Designing a minibinder against an SRPBCC domain protein

How can a small protein grip a surface made largely of loops? This site on the SRPBCC domain-containing protein of Larkinella knui posed that problem, mixing exposed backbone, aromatic rings and polar side chains. Backbone groups need hydrogen-bond partners, while nonpolar surfaces need a close fit.

Target sequence: MTPSDFTTTLLVDQSPDEVFNTINDVDRWWTENLHGTSHQLNDEFTVHFPGIHESTQKVVTLIPGQKIEWLVTESDLTRFQERQEWTGTTIQFDITSKGDKTELRFTHVGLVPDVQCYTSCTQGWTHFINGSLLHLFTTGKGNPGKSVAKSKTAMD

Starting binder: DEALEDFLEELREDDRLQQEFFAELEKDDEDFEELVDIQIGLEATEVGSSEEGVTYEVYISFIAYYRDADGNIQFNIYLDSFEVTFRRRRRR

Co-folded model of the target and the binder:
Amino acid sequence: MTPSDFTTTLLVDQSPDEVFNTINDVDRWWTENLHGTSHQLNDEFTVHFPGIHESTQKVVTLIPGQKIEWLVTESDLTRFQERQEWTGTTIQFDITSKGDKTELRFTHVGLVPDVQCYTSCTQGWTHFINGSLLHLFTTGKGNPGKSVAKSKTAMD
Amino acid sequence: DEALEDFLEELREDDRLQQEFFAELEKDDEDFEELVDIQIGLEATEVGSSEEGVTYEVYISFIAYYRDADGNIQFNIYLDSFEVTFRRRRRR
């Protein structure tokens, strides 16, 4: 028996189309330090948390109001020895009507208890999916990784 | 190269830098109760080199783990960058 892939579920008031469109605005809930786009099939985007995490996602499934899948094509989890553990994994969003609400099921296929980053990575996803993205759905404000006012340090 | 590594280690321990990020956390979450932990990620990229010195762009990830009013552990991630130049000694 293989360990279970990480999964978590949200139930929200937004329509399936609204959920779908909001997920694709990745910089509003995951990180502002994002390069590329995620709005079309085969789009690629890279998220970057310097010194912590870098990964590149390719959109491999994009079914409006129903499903989004990202293939992780490159990764560097710089605090771990197994730095490329996300590479080749798949991030999935499954969107389903449930009565007057919408269910979003998030699954990271390949993120299983045996991977080195499991505890840290699932804690991160819990923050970004169950915290930031949920807040974005309910209040219009997410909590992505965000830039602050620049600090300058000079050395003589 | 050695100067850069020493600088990054000092930056990781820099109370003033950490206080600036804590101030951002307090502005962002009024329910903040208790700081539990921090993580600091640092990267540096050489952006210039001359006989006068080497310039790096230093990138920072600052993760603040905190307990909110409901007792739940939350975190915020703050990103910043700046340039630093390490000057070379003159040669005779």

Structures and outcomes alike came from computer prediction, not from an assay.

In the starting model, the binder's third strand paired with the target's backbone at K146 and V148, while its first two strands met the target around P50. Each round altered the best design so far, called the reference, and substitutions were carried forward only when a new reference was declared.

Round 1. The binder received I40Y in strand 1, I63L in strand 2, and F75S and I77Q in strand 3. I40 had grazed the target's I52 and I63 had packed against it; F75 had covered target G124, H127 and F128, and I77 had met F49, F128 and G145. Predicted affinity decreased. Y40 made only glancing contacts, L63 shifted to F49, and S75 and Q77 formed hydrogen bonds but no longer packed on F128. Lost nonpolar contact was a plausible cause, though no substitution was isolated.

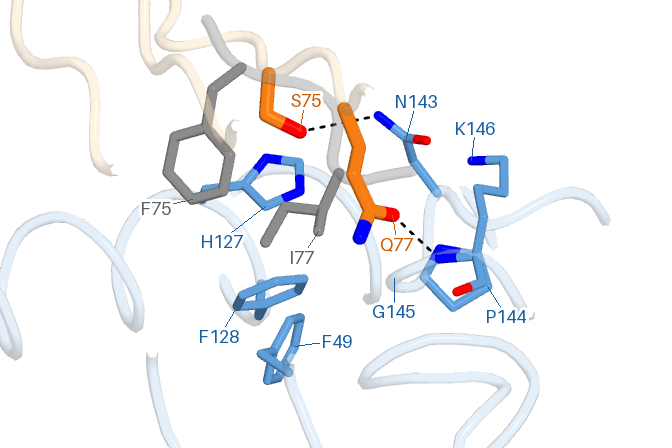
F75S and I77Q near target F49, H127 and F128, with old side chains gray, new ones orange and target residues blue. Here and below, any dashes link polar atoms that lie close in one sampled model; a bond that most other predictions lack is treated as absent in the text.

Round 2. N76G and E83K altered strand 3, where N76 had hydrogen-bonded to target N143 and E83 had brushed T153. Predicted binding was far weaker, and no reliable complex emerged. Glycine removes the side-chain amide and loosens a strand, which may have mattered, but the charge reversal could also have contributed.

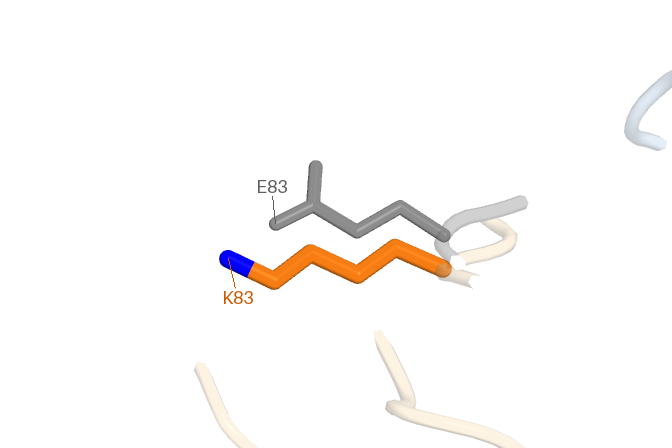
E83K, with no target residue near enough to draw.

Round 3. S61A replaced a strand 2 serine that hydrogen-bonded to the backbone of target P50, and L79M replaced a strand 3 leucine lying against N33 and K146. The pair was predicted to be advantageous and became the reference. A61 still packed on P50, while M79 kept the backbone pairing and additionally reached F49, P50 and G145. Fuller nonpolar packing may have outweighed the lost hydrogen bond, although neither substitution could be credited alone.

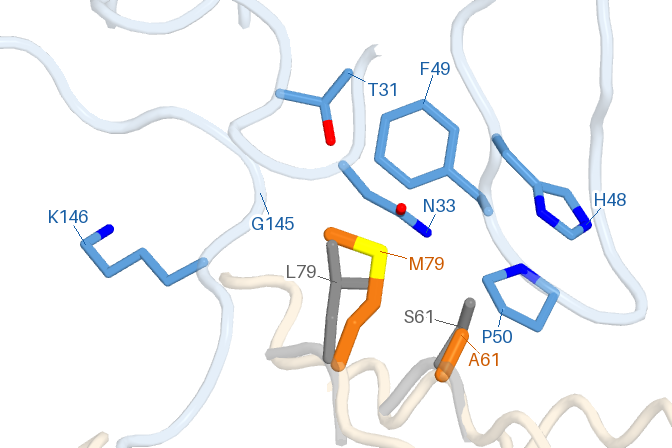
L79M and S61A beside target N33, F49, P50, G145 and K146.

Round 4. L42A in strand 1 accompanied F82L in strand 3. L42 had skimmed target P50 and G51, and F82 had no persistent partner. Predicted affinity fell. L82 met target S151 and neighboring binder residues gained backbone hydrogen bonds, but binder E43 lost its hold on G51. The added contacts apparently did not compensate.

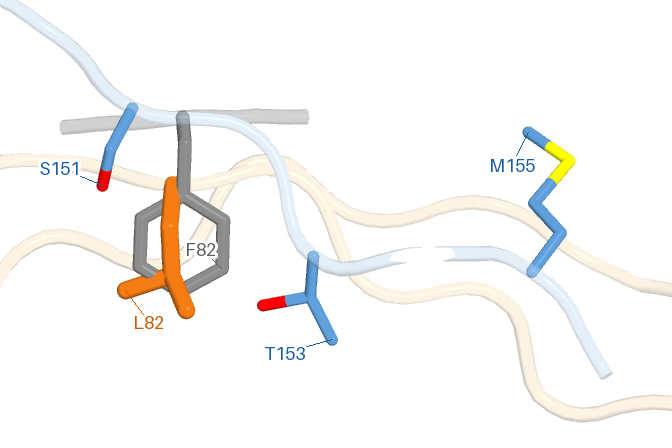
F82L near target S151, T153 and M155.

Round 5. F75M exchanged the ring resting on target H127 for a flexible nonpolar chain. It was predicted to be tolerated, with no clear gain, so the reference stood. M75 packed on H127 and F128 and made backbone hydrogen bonds to H127 and N143, suggesting that aromaticity was unnecessary here.

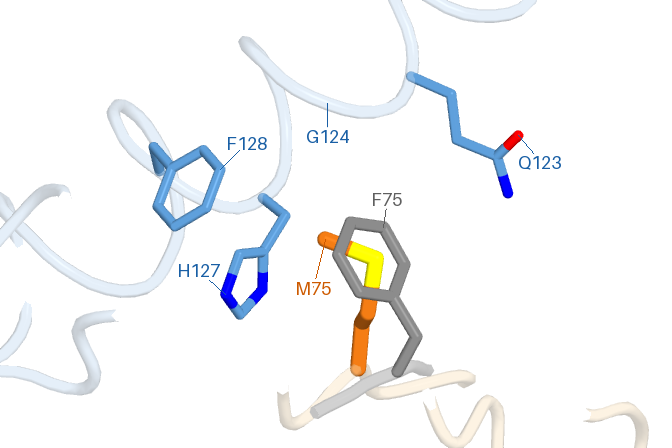
F75M beside target Q123, G124, H127 and F128.

Round 6. F75E and E83Q changed the residue packed on target H127 and one with no regular contact. The combination was predicted to be severely damaging, and the binder could not be placed with confidence. A carboxylate at a packing position would be costly to strip of water, a likely but unisolated explanation.

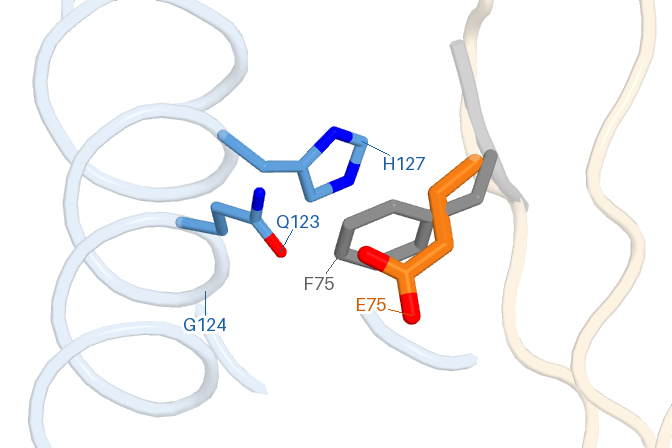
F75E laid onto the earlier design's pose, near target Q123, G124 and H127.

Round 7. Y59E replaced a strand 2 tyrosine that leaned on target P50. Predicted affinity increased, making this the reference. E59 still packed on P50 and gained no partner, so the contacts did not explain the improvement.

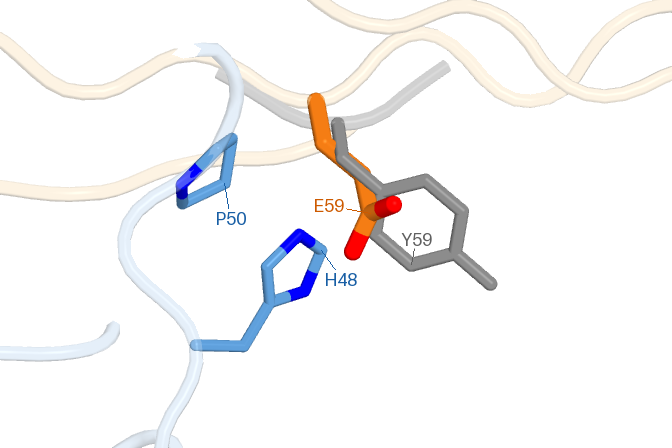
Y59E next to target H48 and P50.

Round 8. A61R and F75L were made together, at residues touching target P50 and H127, respectively. Predicted binding weakened sharply, leaving no trustworthy pose. Arginine may have been too large and charged for the space beside P50, though leucine's share remained unknown.

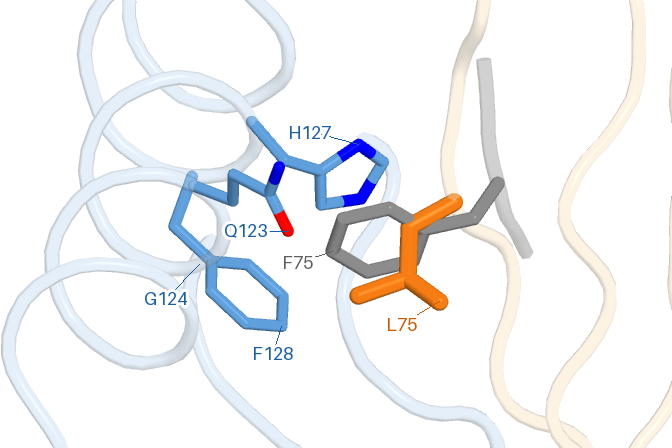
F75L laid onto the earlier design's pose, beside target G124, H127 and F128.

Round 9. F75M was tried on the reference carrying E59, where F75 both packed on and backbone-bonded to target H127. Predicted affinity was essentially unchanged, and phenylalanine stayed. M75 preserved both interactions and added F128, again appearing to be an equivalent filler.

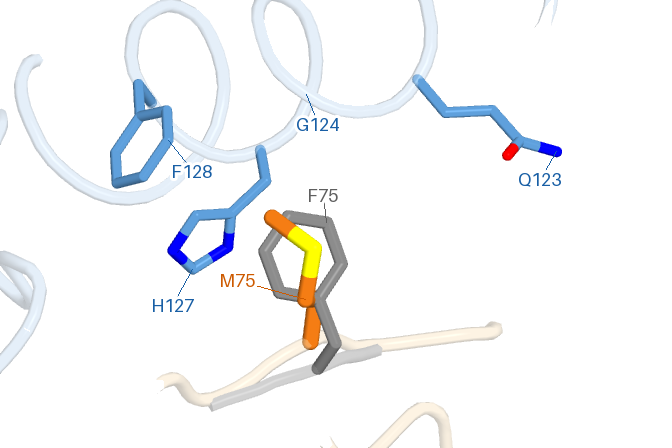
F75M against target H127 and F128.

Round 10. L42A alone shortened the leucine at the fringe of target P50 and G51. This was predicted to be damaging. A42 touched them just as lightly, while the salt bridge from binder D28 to target K146 disappeared. The leucine may have supported the binder's own fold, since its direct contacts offered no explanation.

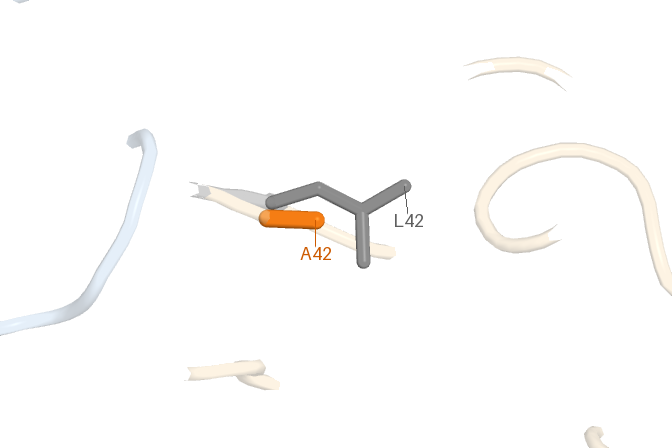
L42A, with no target residue within drawing range.

Round 11. M79I altered the side chain nestled among target N33, F49, P50, G145 and K146. Predicted binding was weaker. I79 retained the backbone pairing but stopped packing on G145 and K146. A shorter chain, branched next to the backbone, probably filled this space less well.

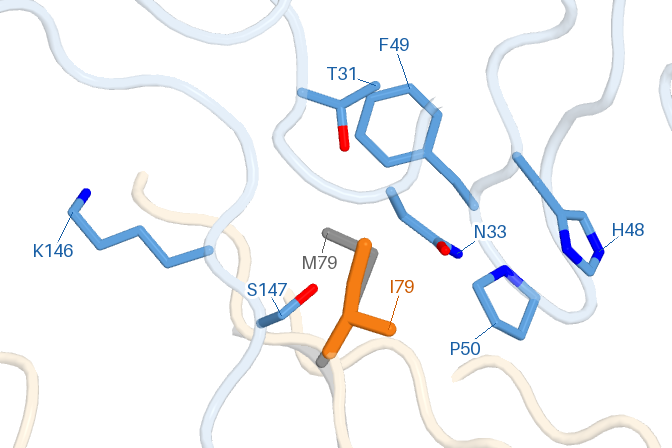
M79I among target N33, F49, P50 and K146.

Round 12. F7Y in helix 1 and F21Y in helix 2 joined F75M and M79F. F7 had touched target M155, F21 had lacked a stable partner, F75 had rested on H127, and M79 had spanned N33, F49, P50, G145 and K146. Predicted affinity rose, and all four entered the reference. Y7 let go of M155, Y21 reached V148, M75 added a backbone hydrogen bond to N143, and F79 kept all of methionine's partners. A rigid ring may have fitted well beside F49 and P50, but the gain could not be assigned to one substitution.

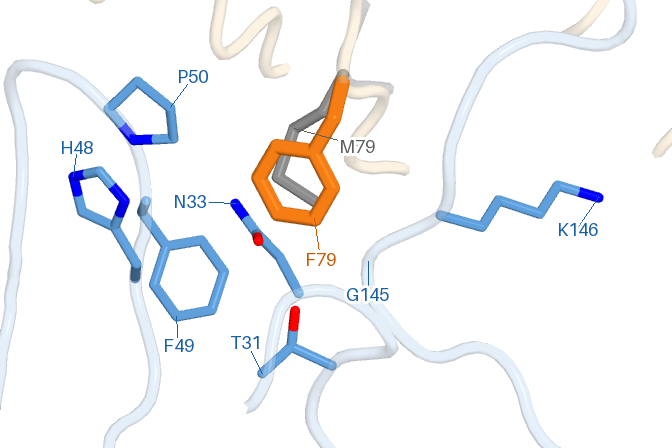
M79F surrounded by target N33, F49, P50, G145 and K146.

Round 13. A3R changed a helix 1 residue that made no lasting target contact. It was predicted to be neutral and was not retained. R3 found no partner either, consistent with a position outside the interface.

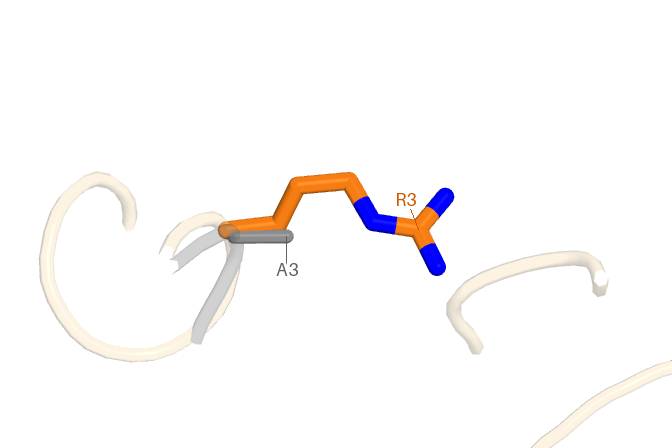
A3R, with no target residue close enough to show.

Round 14. E43A was combined with I77Q. In strand 1, E43 had hydrogen-bonded to target H48 and the G51 backbone and packed on P50; I77 had contacted F49, F128 and G145. Predicted affinity dropped steeply. A43 lost both hydrogen bonds, and Q77 kept its backbone pairing but packed only on F49. Removing a polar anchor and placing an amide among aromatic rings could each have contributed.

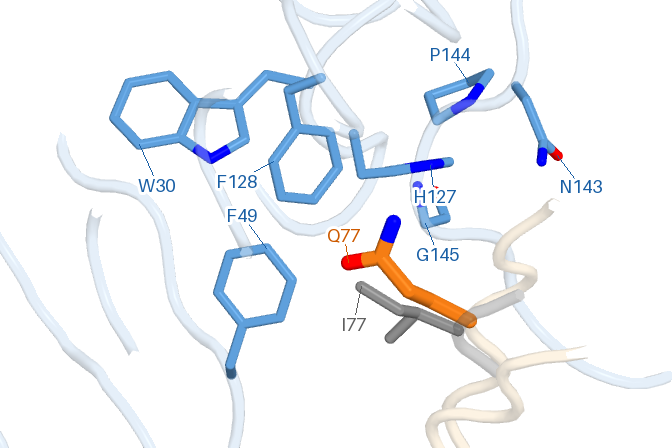
I77Q near target F49, F128 and G145.

Round 15. I77V trimmed one carbon from the isoleucine touching target F49, F128 and G145. Predicted binding held about level, so isoleucine remained. V77 lost F128, which binder M75 picked up. Staying nonpolar seemed more important here than exact size.

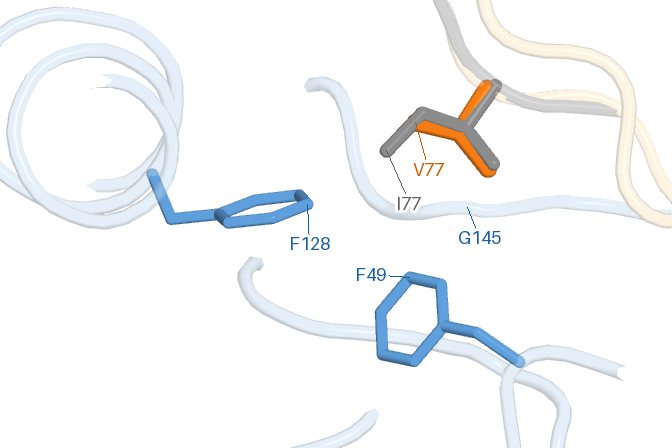
I77V beside target F49, F128 and G145.

Round 16. A61K and N76D replaced the alanine against target F49 and P50 and the asparagine bonded to N143. The pair was predicted to be highly damaging, with no credible binding arrangement. Lysine may have crowded the site, as suspected for arginine, while aspartate lacks asparagine's side-chain hydrogen-bond donor. Their effects were not separated.

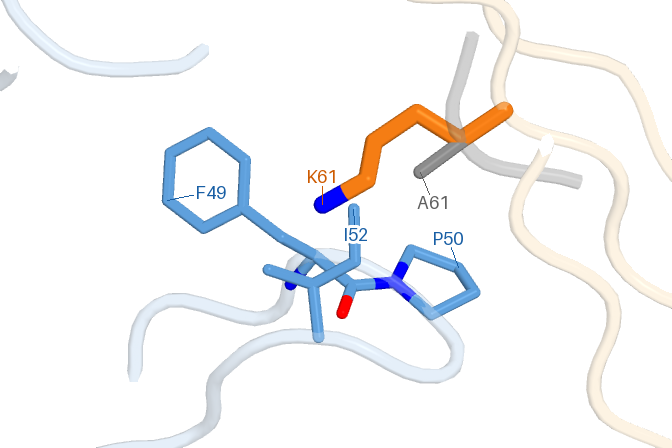
A61K laid onto the earlier design's pose, near target F49, P50 and I52.

The best design overall came from round 12 and differed from the start by F7Y, F21Y, Y59E, S61A, F75M and L79F. Its interface was modelled confidently, and its predicted binding was far stronger than the starting design's.

Final binder: DEALEDYLEELREDDRLQQEYFAELEKDDEDFEELVDIQIGLEATEVGSSEEGVTYEVEIAFIAYYRDADGNIQMNIYFDSFEVTFRRRRRR

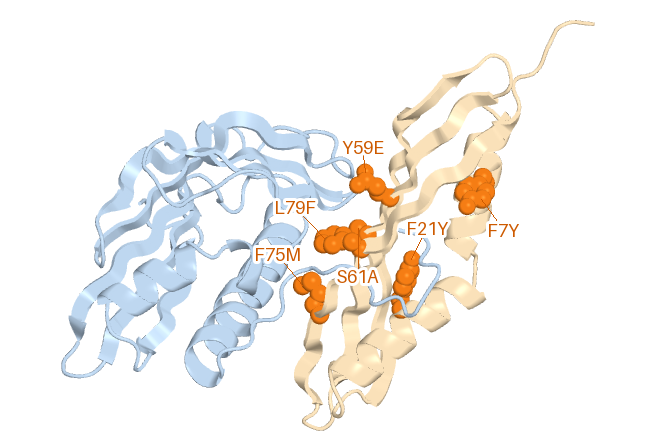
The final complex, with the target pale blue, the binder pale orange and side chains that differ from the start as orange spheres.

For this target, the predictions favored a binder strand pairing with the K146 and V148 backbone and presenting nonpolar side chains: phenylalanine or methionine at 75 against target H127, isoleucine or valine at 77 against F49, and methionine or phenylalanine at 79, reaching from N33 to G145. Near target P50, they favored a small residue at binder position 61 and glutamate over tyrosine at 59. The best model also kept binder L42 and three polar links, from binder E43, N76 and D28 to target H48, N143 and K146, respectively.

The predictions argued against alanine at 42 and isoleucine at 79. Less certainly, because these were tried only in combinations, they discouraged long cationic chains at 61, polar residues at 75 or 77, leucine at 75, and replacing E43 or N76.